# Designing a minibinder against a Lactococcus lactis thioredoxin family protein

A methionine stands out on one helix of this target, a thioredoxin family protein from Lactococcus lactis, as part of a nonpolar patch bordered by charged side chains. The starting binder is a helical design of 90 residues. All structures and changes in binding described here are predictions rather than measurements.

Target: MKIKIKNKKIFFTGRRILILSITIALVTAGGGYFYSRSQTMKETPHLMQKLEENDSKKEVLVFFRPGCPYCEAGKQKIEEISKKAKVPVYYVNTRSEIGKVLVKNFDLKYASTLTVIDSGHFKNIAYADKINGKIVPLTSNIKRVFNDKLNDVH

Starting binder: MLTVKEMIEENKDVIELGEEARKIYGDPPGPQSEKFQPINLEDLIKDFKVWLRRAKKSKHPKSKELQKEFEKQIKRLEKALEEDKKEAKQ

Co-folded model of the target and the binder:
């Protein structure tokens, strides 16, 4: 058994480095894409059917836009607080066709909006804002929307 | 005041057409800039114009039928946009 190192194989390191760099860039971009998608709100599956079938007098629409930093800031708080709520909650992408219809009819000014609907009345409430240069959830607003103990939204 | 069900019913043809178009022809161009801008009828019209253009190039069996439906909705939405502009001037 003989172990020898040949000096001749050093010359193509530039091409191999280029291929590795391209591969690393593709993996990094792919990994970043999937991570970003996992942090983004997703529209309620079968949204139109679910909205048509809803018989509740009270419901909450969570509006969001993909790539919206304000929407990302509110995501975790809305998900945590809405789990305790007994009202129907629907996630609406403002870029979908049904979302564009609802944005127009509720006269939304921002994607990061909760629309509370109660017995034919509605109110639009922001769930995130920029405070001291930082985009943060408006936890008190989110709690007010989903807490059964709060006064009527009328 | 319209309920959510009434909003959907009055716009069901537009919503269903857009959902089918997205499935066949893909998403329109990506999201807007970081600044939030109000979504309006112009954005909806843009989506159908993109899909009309893609349908004209497509060999999909429904493309001829969908082209007619896209043209119909574009015309209807452009008329609605003109009416909104008149009310905004009052």

## Helix 1 and the charged border

The K5M+R22Q+L44Q variant is predicted to bind less tightly than the starting design, which remains the current lead. In the lead, binder K5 forms a salt bridge with target D55 and a hydrogen bond to the target's N54 backbone. Further along helix 1, R22 pairs with target E97, while L44 on helix 2 rests against target K100. The variant has no reliable pose, so the cost of removing those charges is an inference.

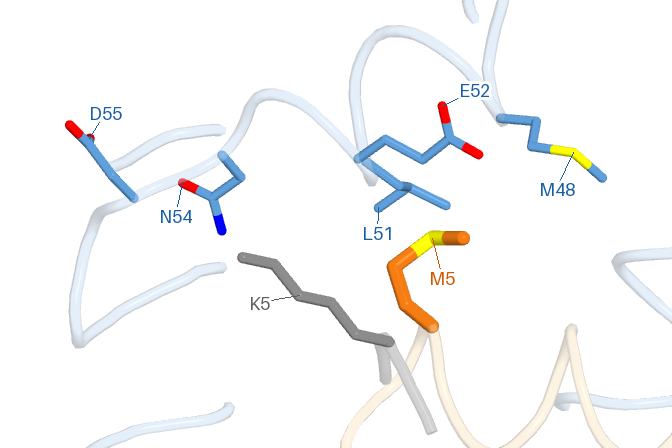
K5M near target E52, N54 and D55, with the old side chain gray, the new one orange and target residues blue. Only one of the repeated predictions is pictured each time, with dashes for its possible hydrogen bonds; the text counts only contacts that most of the models share.

Swap in R22N+E34W and predicted binding ends up far weaker. Asparagine is short and neutral, so it cannot reproduce the salt bridge to target E97. Binder E34, in the loop after helix 1, only grazes target R65, and the placement of the tryptophan variant is uncertain.

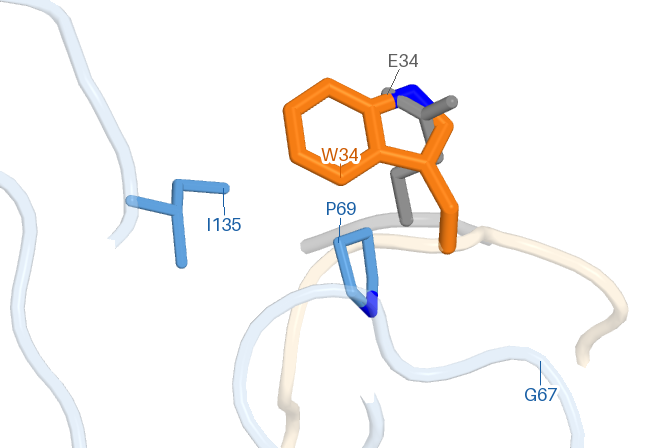
E34W beside target G67, P69 and I135.

Between the current lead and G18L+D47S+D84V, the lead is the better predicted binder by far. Binder G18 lies just within reach of target E97, where leucine may not fit. D47 on binder helix 2 and D84 on helix 3 pair with target K104 or K100, D47 taking K100, and both replacements remove the charge. With no dependable pose, crowding and lost attraction both remain possible.

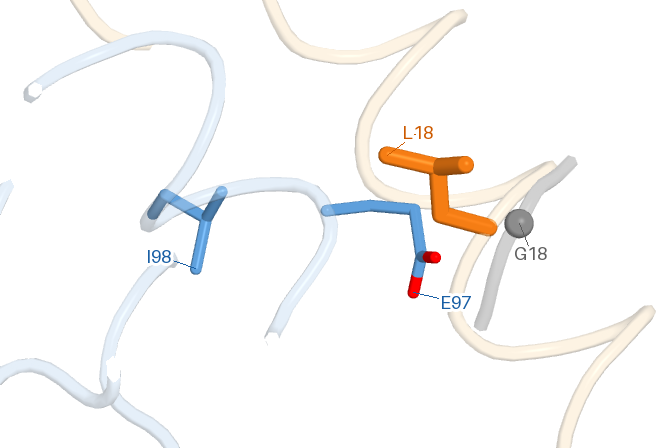
G18L laid onto the lead's pose, near target E97 and I98.

## The binder loop and its surroundings

Against the target, F36L+N40P is predicted to perform better, and it becomes the current lead. Binder F36 touches target K109 and Y110. Leucine keeps these, adds target T94, V103, L108 and A111, and makes a backbone hydrogen bond with target K109. Its smaller, branched side chain may let the loop settle deeper.

At the start of binder helix 2, N40 has no consistent partner, whereas proline lies against target K104 and may stiffen the junction. Binder R22, S33 and E34 also gain contacts with target R95, R65 and Y70, respectively. The two mutations share the credit.

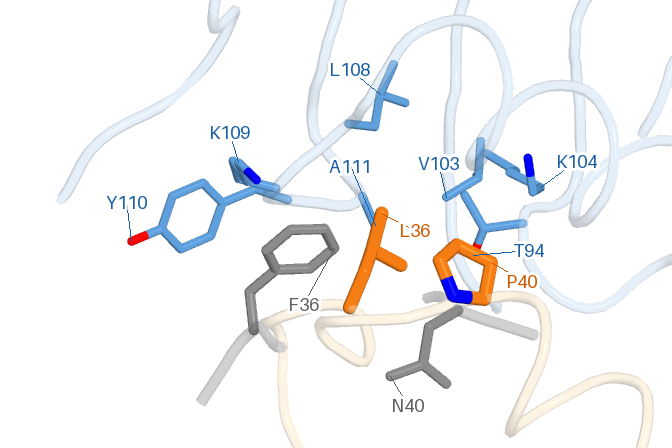
F36L+N40P among target T94, V103, K104 and L108 to A111, with the old binder laid onto the new pose.

When M1Y+K35E+D47W is modeled, the complex is strongly destabilized. In the lead, binder M1 sits against target F106 and F122, binder K35 leans on target Y110, and binder D47 pairs with target K100. The mutations add two bulky rings, reverse a charge and remove a salt bridge, but no clear pose emerges to show which matters.

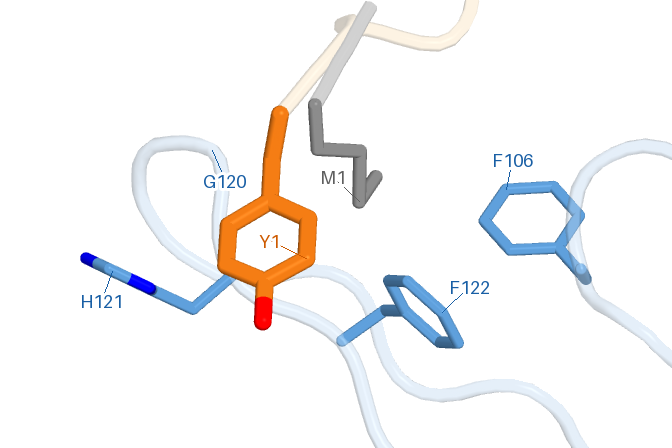
M1Y near target F106, H121 and F122.

The K5R+E34K+D47E variant is expected to bind less tightly than the current lead. Binder R5 and E47 preserve the salt bridges to target D55 and K100. The loop changes more: E34 touches target Y70 and hydrogen bonds to target S112, while lysine merely brushes the target's similarly positive R65. Binder K35 and D43 also lose their packing on target Y110 and K100. A loosened loop is a plausible cause.

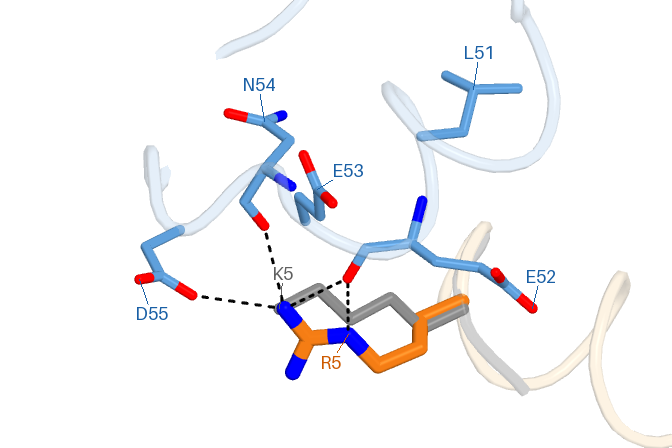
K5R beside target E52, N54 and D55.

Put in R22Y+D47E and the result is a weaker predicted binder. Binder R22 holds target E97 and the target's R95 backbone, whereas tyrosine finds no lasting partner. Binder E47 still pairs with target K100, although the hydrogen bond from binder E34 to target S112 and the packing of binder D43 disappear. Losing arginine looks costly, but D47E may contribute.

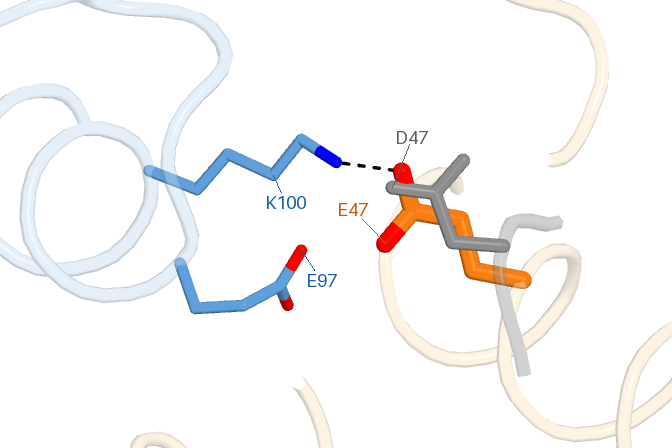
D47E near target E97 and K100.

Of the current lead and G18L+L36F, the prediction strongly favors the lead. This design restores phenylalanine where leucine nestles among target T94, V103 and L108 to A111, and again adds bulk beside target E97. It cannot be placed reliably. Both G18L designs fare very poorly, suggesting limited room, though neither isolates that mutation.

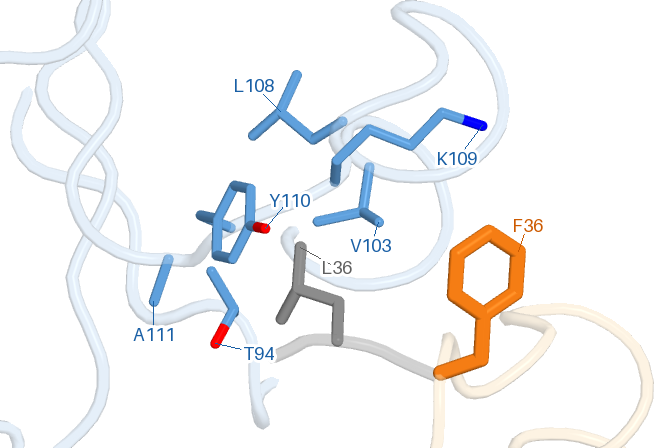
L36F laid onto the lead's pose, among target T94, V103 and L108 to A111.

## The nonpolar face of helix 1

Modeling M1W+M7H+P40E gives a much less stable complex. Binder M1 and M7 both cover target F106, with M7 also reaching target L102 and N105. Histidine is more polar than methionine and tryptophan bulkier, so either could fit badly here. Glutamate removes the proline ring that meets target K104. The pose is too uncertain to separate these effects.

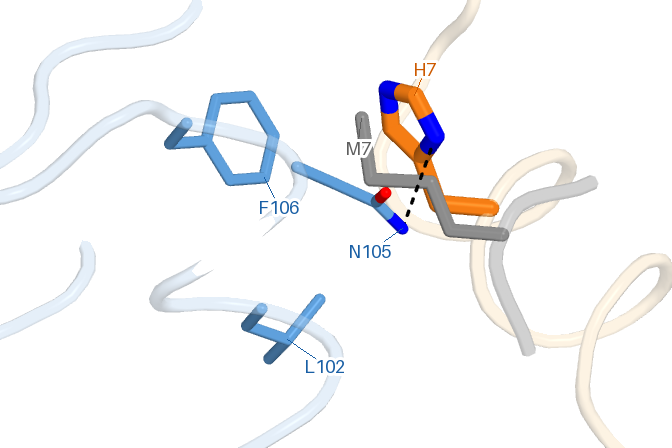
M7H beside target L102, N105 and F106.

The V4Y+K12A+R22A variant is computed to bind far less tightly than the current lead. Binder V4 fits against target L51 and F106, where tyrosine may be too large. The alanines remove the salt bridges from binder K12 and R22 to target E52 and E97, along with the lysine's long chain against the target methionine, M48. No trustworthy pose is available to check this reading.

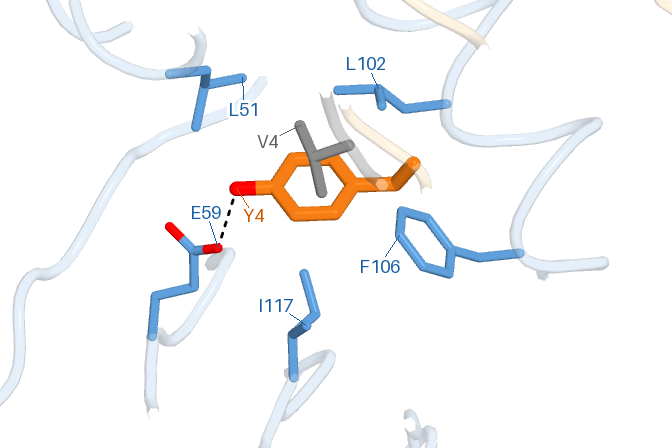
V4Y among target L51, L102, F106 and I117.

## Helix 2 and the adjoining loop

Introduce D47E+W51Y and the binder comes out weaker in the prediction. Binder W51 lies against target E97, a contact the smaller tyrosine does not maintain. Binder E47, like aspartate, pairs with target K100 while sitting near the target's negative E97. Binder E19 gains a contact with that glutamate, but binder D43 and D84 lose theirs with target K100 and K104. Every D47E design falls behind, though always with other mutations present.

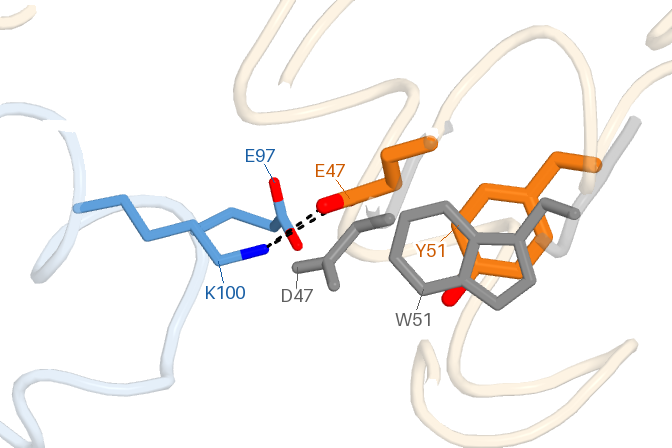
D47E+W51Y near target E97 and K100.

Between the current lead and Q37E+I39N+S63D, the variant is by far the better predicted binder, and it takes over as lead. Binder Q37 has no regular partner, but glutamate forms a salt bridge with target R65. Nearby, binder E34 gains a backbone hydrogen bond with target A111. Binder positions 39 and 63, the latter on helix 3, make no persistent target contact before or after. Better loop anchoring is the likeliest explanation, although indirect help from I39N or S63D is possible.

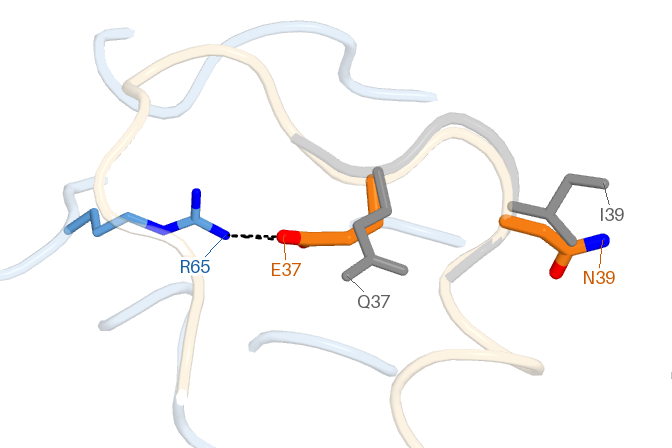
Q37E+I39N with target R65.

## Packing along the helices

Against the target, K5I+I8K+P40D is predicted to perform far worse than the current lead. Binder I8 is surrounded by target M48, L51, E52 and I98, so lysine would bring a charge into a largely nonpolar spot. Isoleucine cannot make binder K5's hydrogen bond to target N54, and aspartate replaces a proline resting on target V103 and K104. These are inferences, since the variant has no convincing pose.

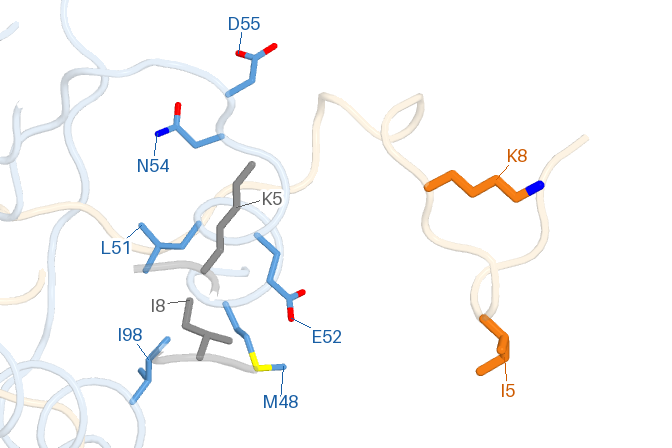
K5I+I8K laid onto the lead's pose, near target M48, L51, E52, N54 and I98.

With I8A+I15M, the modeled complex is greatly destabilized. Alanine only skims target M48, L51 and E52 and no longer reaches target I98. Binder M15 keeps isoleucine's partners, target M48, I98 and V101, while binder M7 loses target F106. An underfilled space at position 8 probably explains much of the drop, though methionine's different shape could also matter.

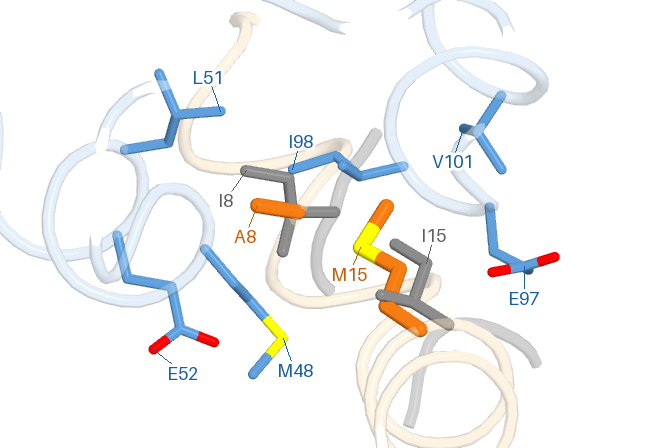
I8A+I15M among target M48, L51, E52, I98 and V101.

The S33G+P40A+D84S variant is predicted to bind about as tightly as the current lead, which is retained. Binder G33 keeps the backbone hydrogen bond to target R65 and adds one to target G67. Binder A40 still touches target K104 but loses target V103, and binder S84 gives up the salt bridge to target K104. The gains and losses may cancel, or each may be minor.

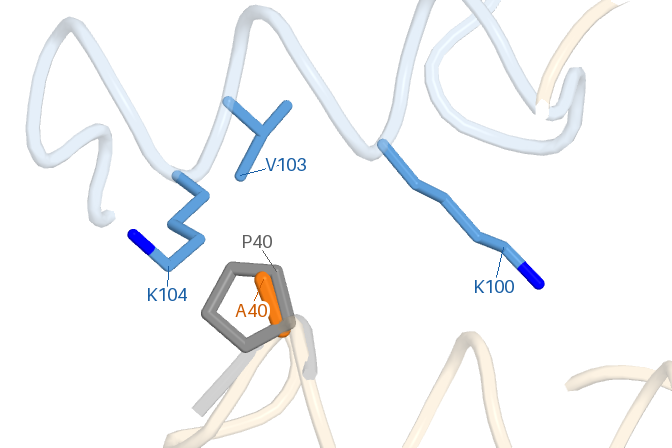
P40A near target K100, V103 and K104.

## What this target wants

The best design carries F36L+N40P and Q37E+I39N+S63D. It is predicted to bind far better than the start, with a confidently modeled interface.

Final binder: MLTVKEMIEENKDVIELGEEARKIYGDPPGPQSEKLEPNPLEDLIKDFKVWLRRAKKSKHPKDKELQKEFEKQIKRLEKALEEDKKEAKQ

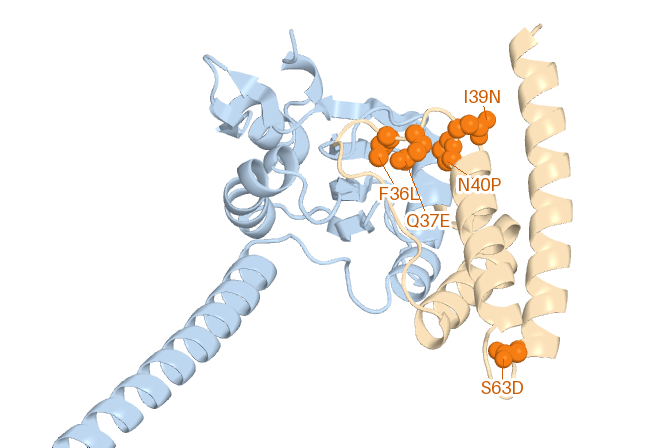
The final complex, with the target pale blue, the binder pale orange and side chains that differ from the start as orange spheres.

The predictions favor a nonpolar stripe of binder M1, V4, M7, I8 and I15 across target M48, L51, I98, V101 and F106, with position 8 well filled. In the binder loop, they favor leucine at 36 near target V103 and L108, an acid at 37 facing target R65, and backbone pairing with target K109 and A111.

Around this core, the preferred design sets binder K12 and R22 opposite target E52 and E97, binder D43 and D47 opposite target R95 and K100, and binder W51 against target E97. Proline suits binder position 40, although alanine there and serine at 84 are tolerated alongside S33G.

The predictions disfavor larger rings at binder positions 1 and 4, bulk at 18, a small or charged residue at 8, acids at 40, and replacing R22, E34 or D47. Every design combines mutations, so each single-position preference remains an inference.